# Minibinder substitutions against a Streptomyces peptidoglycan-binding domain-containing protein

Target sequence: MGTNSWKAAQRMLNAWGYNAGTVDGAVGPNTIRALQKFLNAVGENAGTPDGIAGPQTRAAFWNYNATGC

Starting binder: SKKLTPEEKKELREIADELEKKDSEAGKALKLIIDDGDEMSSEEIGMLFGFMAGVIKMIDPELVKKFRKVVRKFLAQ

Predicted structure:
Amino acid sequence: MGTNSWKAAQRMLNAWGYNAGTVDGAVGPNTIRALQKFLNAVGENAGTPDGIAGPQTRAAFWNYNATGC
Amino acid sequence: SKKLTPEEKKELREIADELEKKDSEAGKALKLIIDDGDEMSSEEIGMLFGFMAGVIKMIDPELVKKFRKVVRKFLAQ
């Protein structure tokens, strides 16, 4: 669920050129890859943009840029 | 899965209102996450919060500090 939230994220990622795929609210490999590329671009080290939410990508999400800690 | 508390939703909405003053699309995106939050898993919320932290950091680095405090509270519950 959360379709509208994911559509908004996909739309924003696409507008910035990260190619999140179709704006359909579905969390697929293209959306994850776009997130990884974006997080890397803003300095959050999400790992290789491979479209797989692996441990390093999840750590970047949950680190919430606060590690700064 | 865990859910946003009413306090967390209030804090996030205050942040979304401030964010919308600087970037309307970003502010609206955060409000959608708050509104959808009860129907998403903690993992989905976490991914979207990670995305939003990056967005807010680009727009208002001071505001992202406030946002991160609320996220930490959510993750700790």
């Amino acid at each position: 669920m959360g379709t509208n939230s994911w559509k908004a994220a996909q739309r924003m990622l696409n507008a910035w050129g990260y190619n999140a795929g179709t704006v359909d609210g579905a969390v697929g490999p293209n959306t994850i890859r776009a997130l990884q590329k974006f997080l890397n671009a803003v300095g959050e080290n999400a790992g290789t943009p491979d479209g797989i939410a692996g441990p390093q990508t999840r750590a970047a999400f949950w680190n919430y840029n606060a590690t700064g800690c | 899965s865990k859910k946003l508390t009413p306090e967390e939703k209030k804090e996030l909405r205050e942040i979304a209102d401030e964010l919308e003053k600087k970037d309307s699309e970003a502010g609206k995106a955060l409000k959608l996450i708050i509104d959808d939050g009860d129907e998403m898993s903690s993992e989905e919320i976490g991914m979207l919060f990670g995305f939003m932290a990056g967005v807010i950091k680009m727009i208002d680095p001071e505001l992202v500090k406030k946002f991160r405090k609320v996220v930490r509270k959510f993750l700790a519950q």

All structures and binding effects here were computed, and would need experiments to confirm them.

## A26G + D36Q

Binder Ala26 grazed target Met12, while Asp36 lay against target Gly2 and hydrogen-bonded to Ser5. The variant's predicted affinity came out about even with the starting design's, so it was not kept. Gly26 remained peripheral. Gln36 preserved the Ser5 bonds and reached the backbone of target Asn4, but binder Met40 lost contact with Ser5.

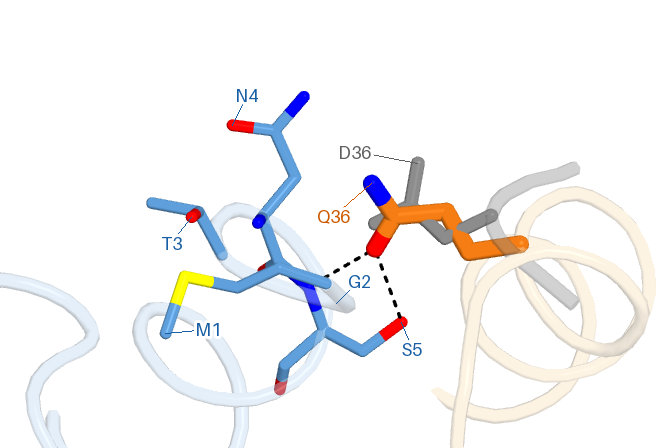
D36Q beside target Gly2, Asn4 and Ser5, with the old side chain gray, the new one orange and target residues blue. Only one of the repeated predictions is pictured each time, with dashes for its possible hydrogen bonds; some don't hold up in repeat predictions, and the text doesn't count them.

## F51S

Binder Phe51 sat among target Ala9, Met12, Leu13, Trp16, Leu35 and Phe38. Introducing serine was predicted to lower binding sharply. Ser51 only brushed Leu35 and Phe38, and the small polar side chain probably left this hydrophobic pocket unfilled.

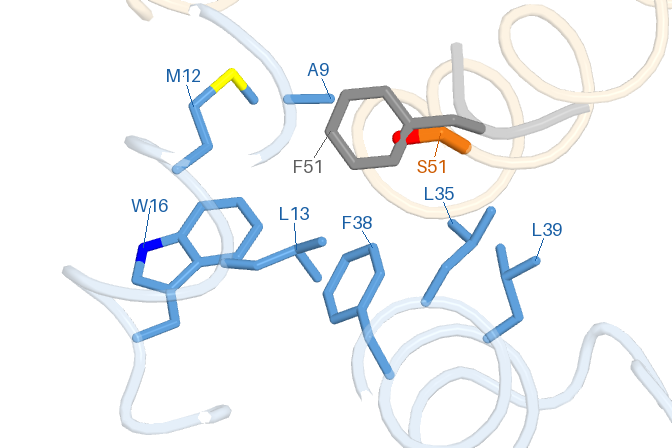
F51S among target Met12, Trp16, Leu35 and Phe38.

## I33V + G46I + R68H

Binder Ile33 bonded through its backbone to target Ser5. Gly46 skimmed target Phe61 and Trp62, and Arg68 skimmed target Glu44, Asn65 and Ala66. Together the substitutions stabilized the modelled complex, making this the best design so far.

Val33 kept the backbone bond. Ile46 packed against Phe61 and Trp62, with its backbone bonding to Asn65, and His68 met target Tyr64, Gly68 and Cys69. Covering the aromatic residues plausibly helped, though no substitution was tested alone.

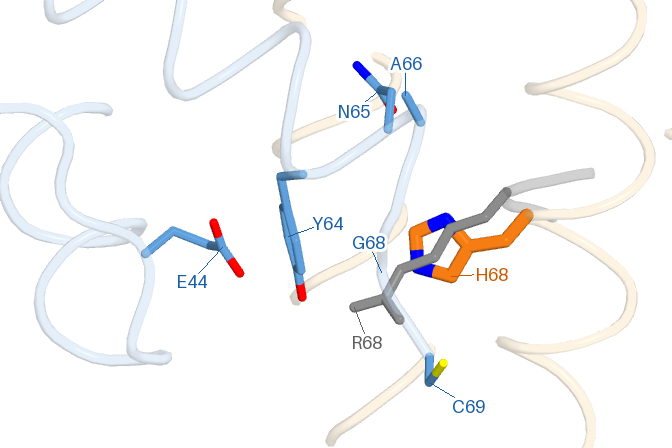
R68H near target Tyr64, Asn65, Gly68 and Cys69.

## M40Q + E44D + R72F

Binder Met40 rested on target Gly2, Glu44 packed against and hydrogen-bonded to target Trp6, and Arg72 touched target Ala66. Predicted binding moved in neither direction, and the variant was set aside. Gln40 bonded to Ser5, Trp6 and the Gly2 backbone, and Phe72 stayed on Ala66. The shorter Asp44 lost its Trp6 bond, and binder residues 32 and 33 lost theirs to Ser5, so gains and losses may have cancelled.

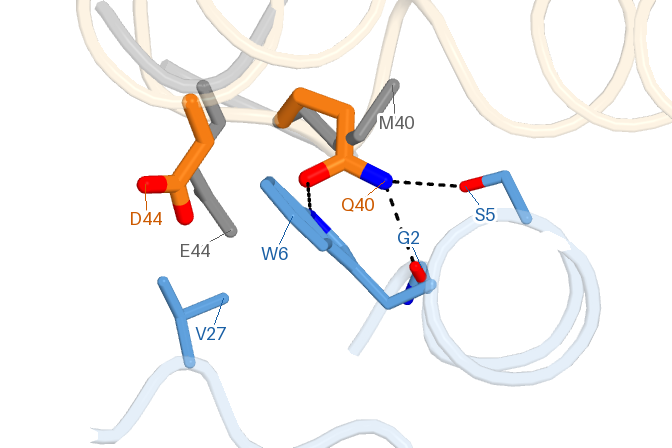
M40Q + E44D beside target Gly2, Ser5 and Trp6.

## V33H + F51Y + K57M

Binder Val33 bonded to target Ser5, Phe51 filled the hydrophobic pocket, and Lys57 had no stable contact. The prediction flagged a large affinity loss relative to the best design so far. His33 bonded to Ser5 and Met57 made no lasting contact. Tyr51 stayed in the pocket but lost target Trp16. Its hydroxyl may have suited the nonpolar surroundings poorly, although the other substitutions could have contributed.

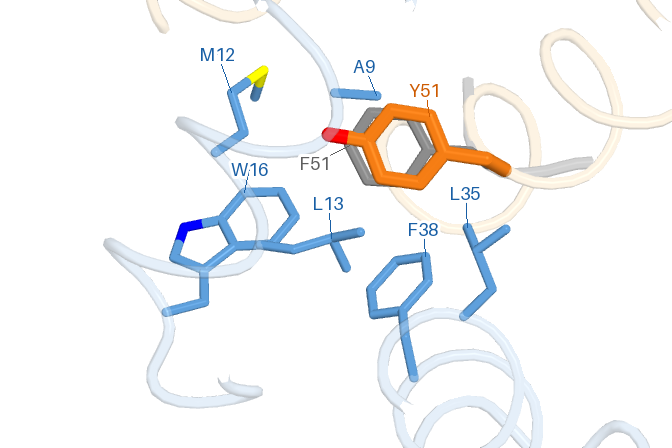
F51Y among target Ala9, Leu13, Trp16 and Phe38.

## I46V + G50P

Binder Ile46 covered target Phe61 and Trp62, while Gly50 lay lightly against target Leu39, Tyr64 and Asn65. The variant's computed affinity fell far behind that of the best design so far. Val46 retained only Phe61, and binder Glu43 lost its salt bridge to target Arg58. Pro50 touched Phe61 and Tyr64, but proline cannot donate a backbone hydrogen bond and may have distorted the binder's third helix.

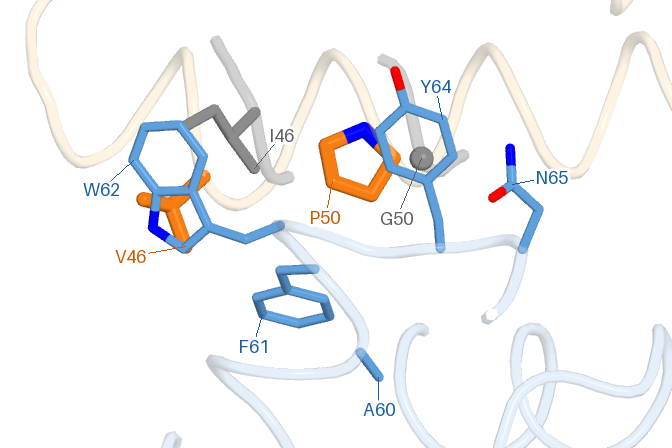
I46V + G50P facing target Phe61, Trp62, Tyr64 and Asn65.

## G50R

Binder Gly50 had only glancing contact with target Leu39, Tyr64 and Asn65. Introducing arginine was expected to weaken binding greatly. No reliable bound arrangement emerged, suggesting too little room here for a long, charged side chain.

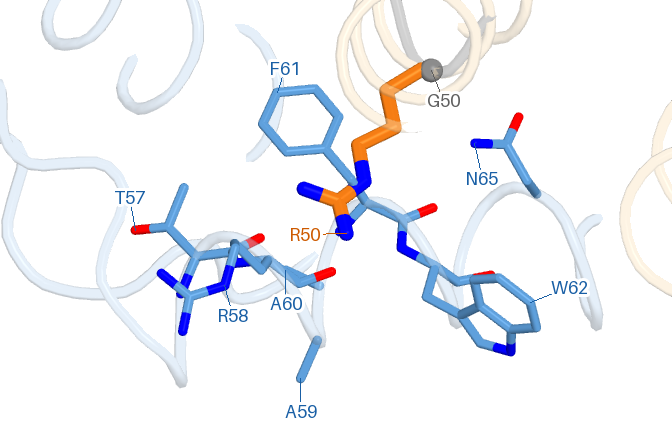
G50R, overlaid on the earlier design's pose, near target Phe61, Trp62 and Asn65.

## F51G + G54F

Binder Phe51 occupied the pocket, and Gly54, one helical turn along, grazed target Phe38 and Tyr64. The pair severely destabilized the predicted complex, which could not be modelled with confidence. A ring at 54 apparently could not replace the one at 51, and may itself have crowded the target.

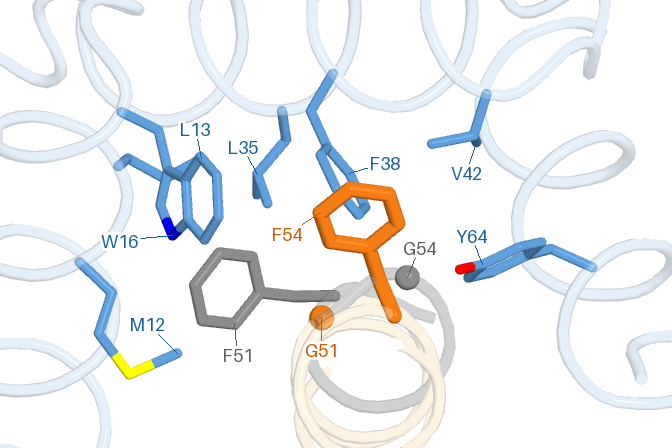
F51G + G54F near target Trp16, Leu35, Phe38 and Tyr64.

## D36N + G54Y

Binder Asp36 bonded to target Ser5 and to the backbone of Asn4 and Ser5, while Gly54 sat just off target Phe38 and Tyr64. The direction of predicted binding was steeply downward.

Asn36 kept a Ser5 bond but lost both bonds to the target backbone, perhaps because an amide accepts them less well than a carboxylate. Tyr54 reached target Trp16, Phe38 and Val42, but binder Ala53 left Tyr64 and Met58 left Phe38. The ring may have wedged the surfaces apart.

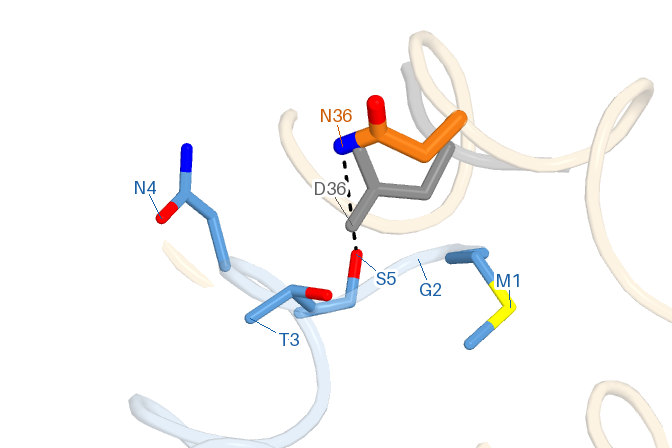
D36N beside target Gly2, Asn4 and Ser5.

## E44V + I46M + G54R

Binder Glu44 bonded to target Trp6, Ile46 lay on target Phe61 and Trp62, and Gly54 skimmed target Phe38 and Tyr64. The calculation pointed to a large affinity loss, with no dependable placement of the binder. Valine cannot make the side-chain bond to Trp6, and arginine may have been too bulky at 54, but the effects could not be separated.

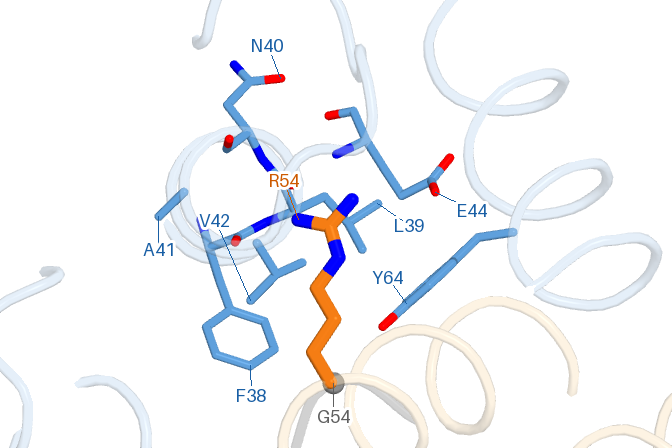
G54R, overlaid on the earlier design's pose, near target Phe38, Val42 and Tyr64.

## E39D + F51I

Binder Glu39 brushed target Met1 and Gly2, and Phe51 spanned the pocket. The variant's predicted affinity came out plainly behind the best design so far. Asp39 made a backbone-to-backbone bond with Met1, while Ile51 held only Trp16 and Leu35 of the pocket residues. The loss was milder than in the other variants at 51, suggesting that a smaller hydrophobic side chain could do part of the ring's job.

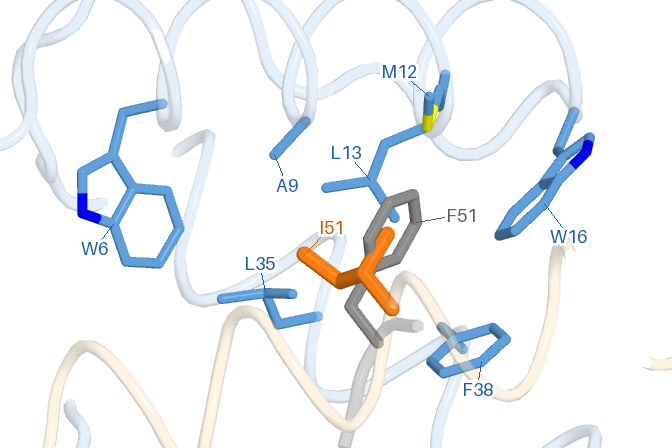
F51I among target Met12, Trp16, Leu35 and Phe38.

## D36E + G50A

Binder Asp36 bonded to target Asn4 and Ser5, and Gly50 lay near target Leu39, Tyr64 and Asn65. Introducing the pair was predicted to raise binding, and it became the best design so far.

Glu36 kept the charge and the bonds, adding one to the Asn4 side chain. Ala50 packed against target Phe61 and bonded through its backbone to Asn65, which binder His68 now also engaged. The salt bridge from binder Glu43 to target Arg58 was lost. Glutamate's reach, alanine's snug fit and helix preference, or both could explain the gain.

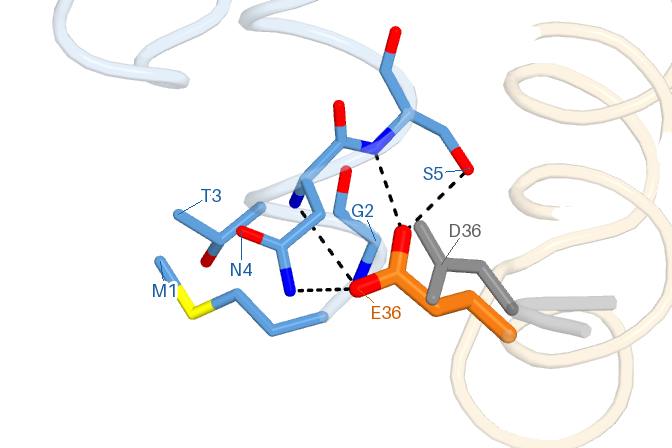
D36E beside target Gly2, Asn4 and Ser5.

## A29F

Binder Ala29 scarcely reached target Ala8 and Met12. Phenylalanine stabilized the computed complex and was carried forward into the best design so far. Its ring lay across target Ala8, Ala9 and Met12, probably burying a nonpolar patch where the short alanine side chains left room.

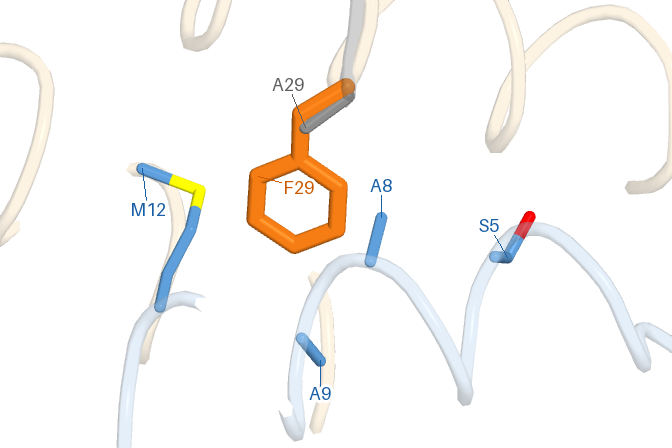
A29F over target Ala8, Ala9 and Met12.

## L48Y

Binder Leu48 rested against target Trp6. With tyrosine, predicted binding went sharply downward. Tyr48 additionally touched target Ser5 and Ala9, but binder Phe29 lost Ala9, Glu25 lost Met12, and Glu44 bonded to Trp6 through its backbone instead of its side chain. The larger ring seemed to displace its neighbours.

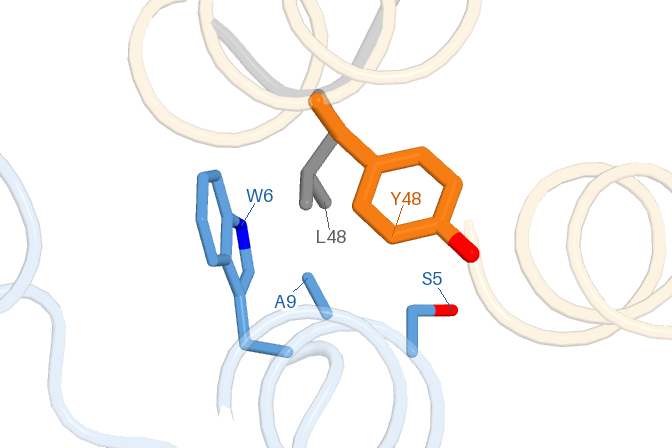
L48Y against target Ser5, Trp6 and Ala9.

## L32P + E36L

Binder Leu32 touched target Asn4 and bonded through its backbone to Ser5, while Glu36 bonded to both. The prediction flagged a major affinity loss and gave no trustworthy complex. Proline may have disrupted the binder's second helix, and leucine could not supply glutamate's hydrogen bonds.

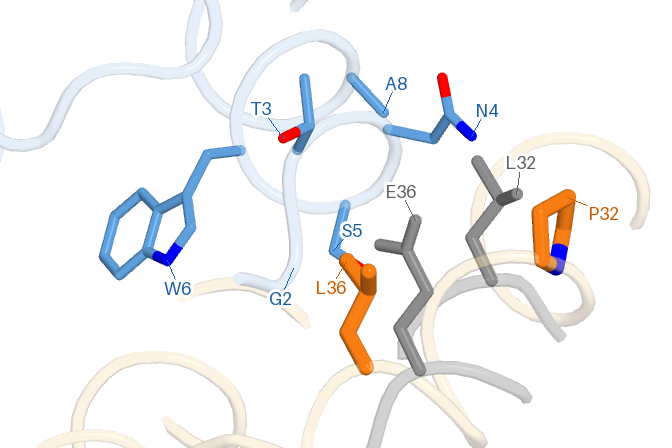
L32P + E36L, overlaid on the earlier design's pose, near target Gly2, Asn4 and Ser5.

## F29I + L32F + L48F

Binder Phe29 covered target Ala8, Ala9 and Met12, Leu32 touched target Asn4 and Ser5, and Leu48 met target Trp6. The variant's predicted affinity came out far behind the best design so far. Ile29 lost Ala9, Phe32 spread onto Ala8, and Phe48 reached Ser5 and Ala9. Binder residues 36, 39 and 40 lost contacts with target Met1 or Gly2. As with L48Y, crowding at 48 was a plausible cause, though not isolated here.

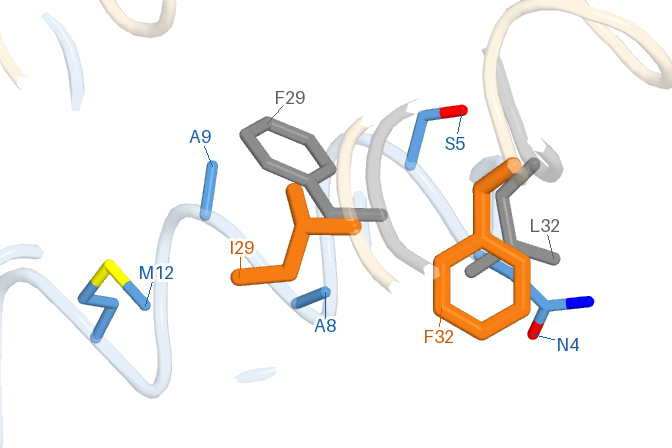
F29I + L32F near target Asn4, Ala8, Ala9 and Met12.

## The final design

The best design overall carried A29F + I33V + D36E + G46I + G50A + R68H. It had a confidently modelled interface and was predicted to bind far better than the starting binder.

Final sequence: SKKLTPEEKKELREIADELEKKDSEAGKFLKLVIDEGDEMSSEEIIMLFAFMAGVIKMIDPELVKKFHKVVRKFLAQ

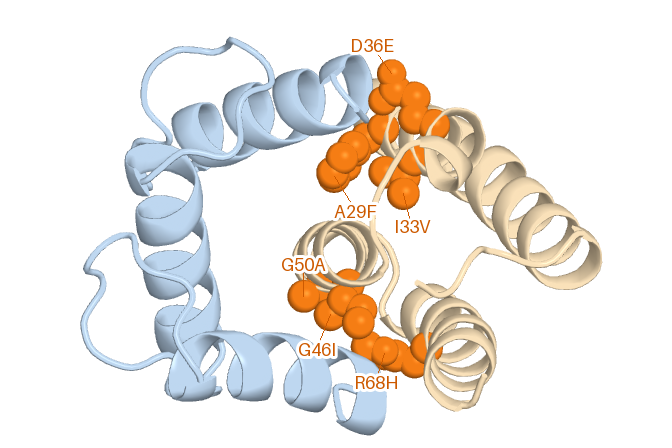
The final complex, with the target pale blue, the binder pale orange and side chains that differ from the start as orange spheres.

## What the target wants from a binder

The predictions favored nonpolar side chains sized to their sites. Binder Phe51 anchored the pocket lined by target Met12, Leu13, Trp16, Leu35 and Phe38, and Phe29 covered the adjoining Ala8 and Ala9. Ile46 and Ala50 suited the surface around target Phe61 and Trp62, with His68 near Asn65, though each arrived with other substitutions. Near the target's N-terminus, the favored design had hydrogen-bond acceptors: Glu36 for Asn4 and Ser5, and Glu44 for Trp6.

The predictions disfavored every tested replacement of Phe51, as well as variants with aromatic rings at 48, bulky residues at 50 or 54, or proline in the contacting helices. Extra contacts did not reliably improve predicted binding when they came at the expense of neighbouring ones.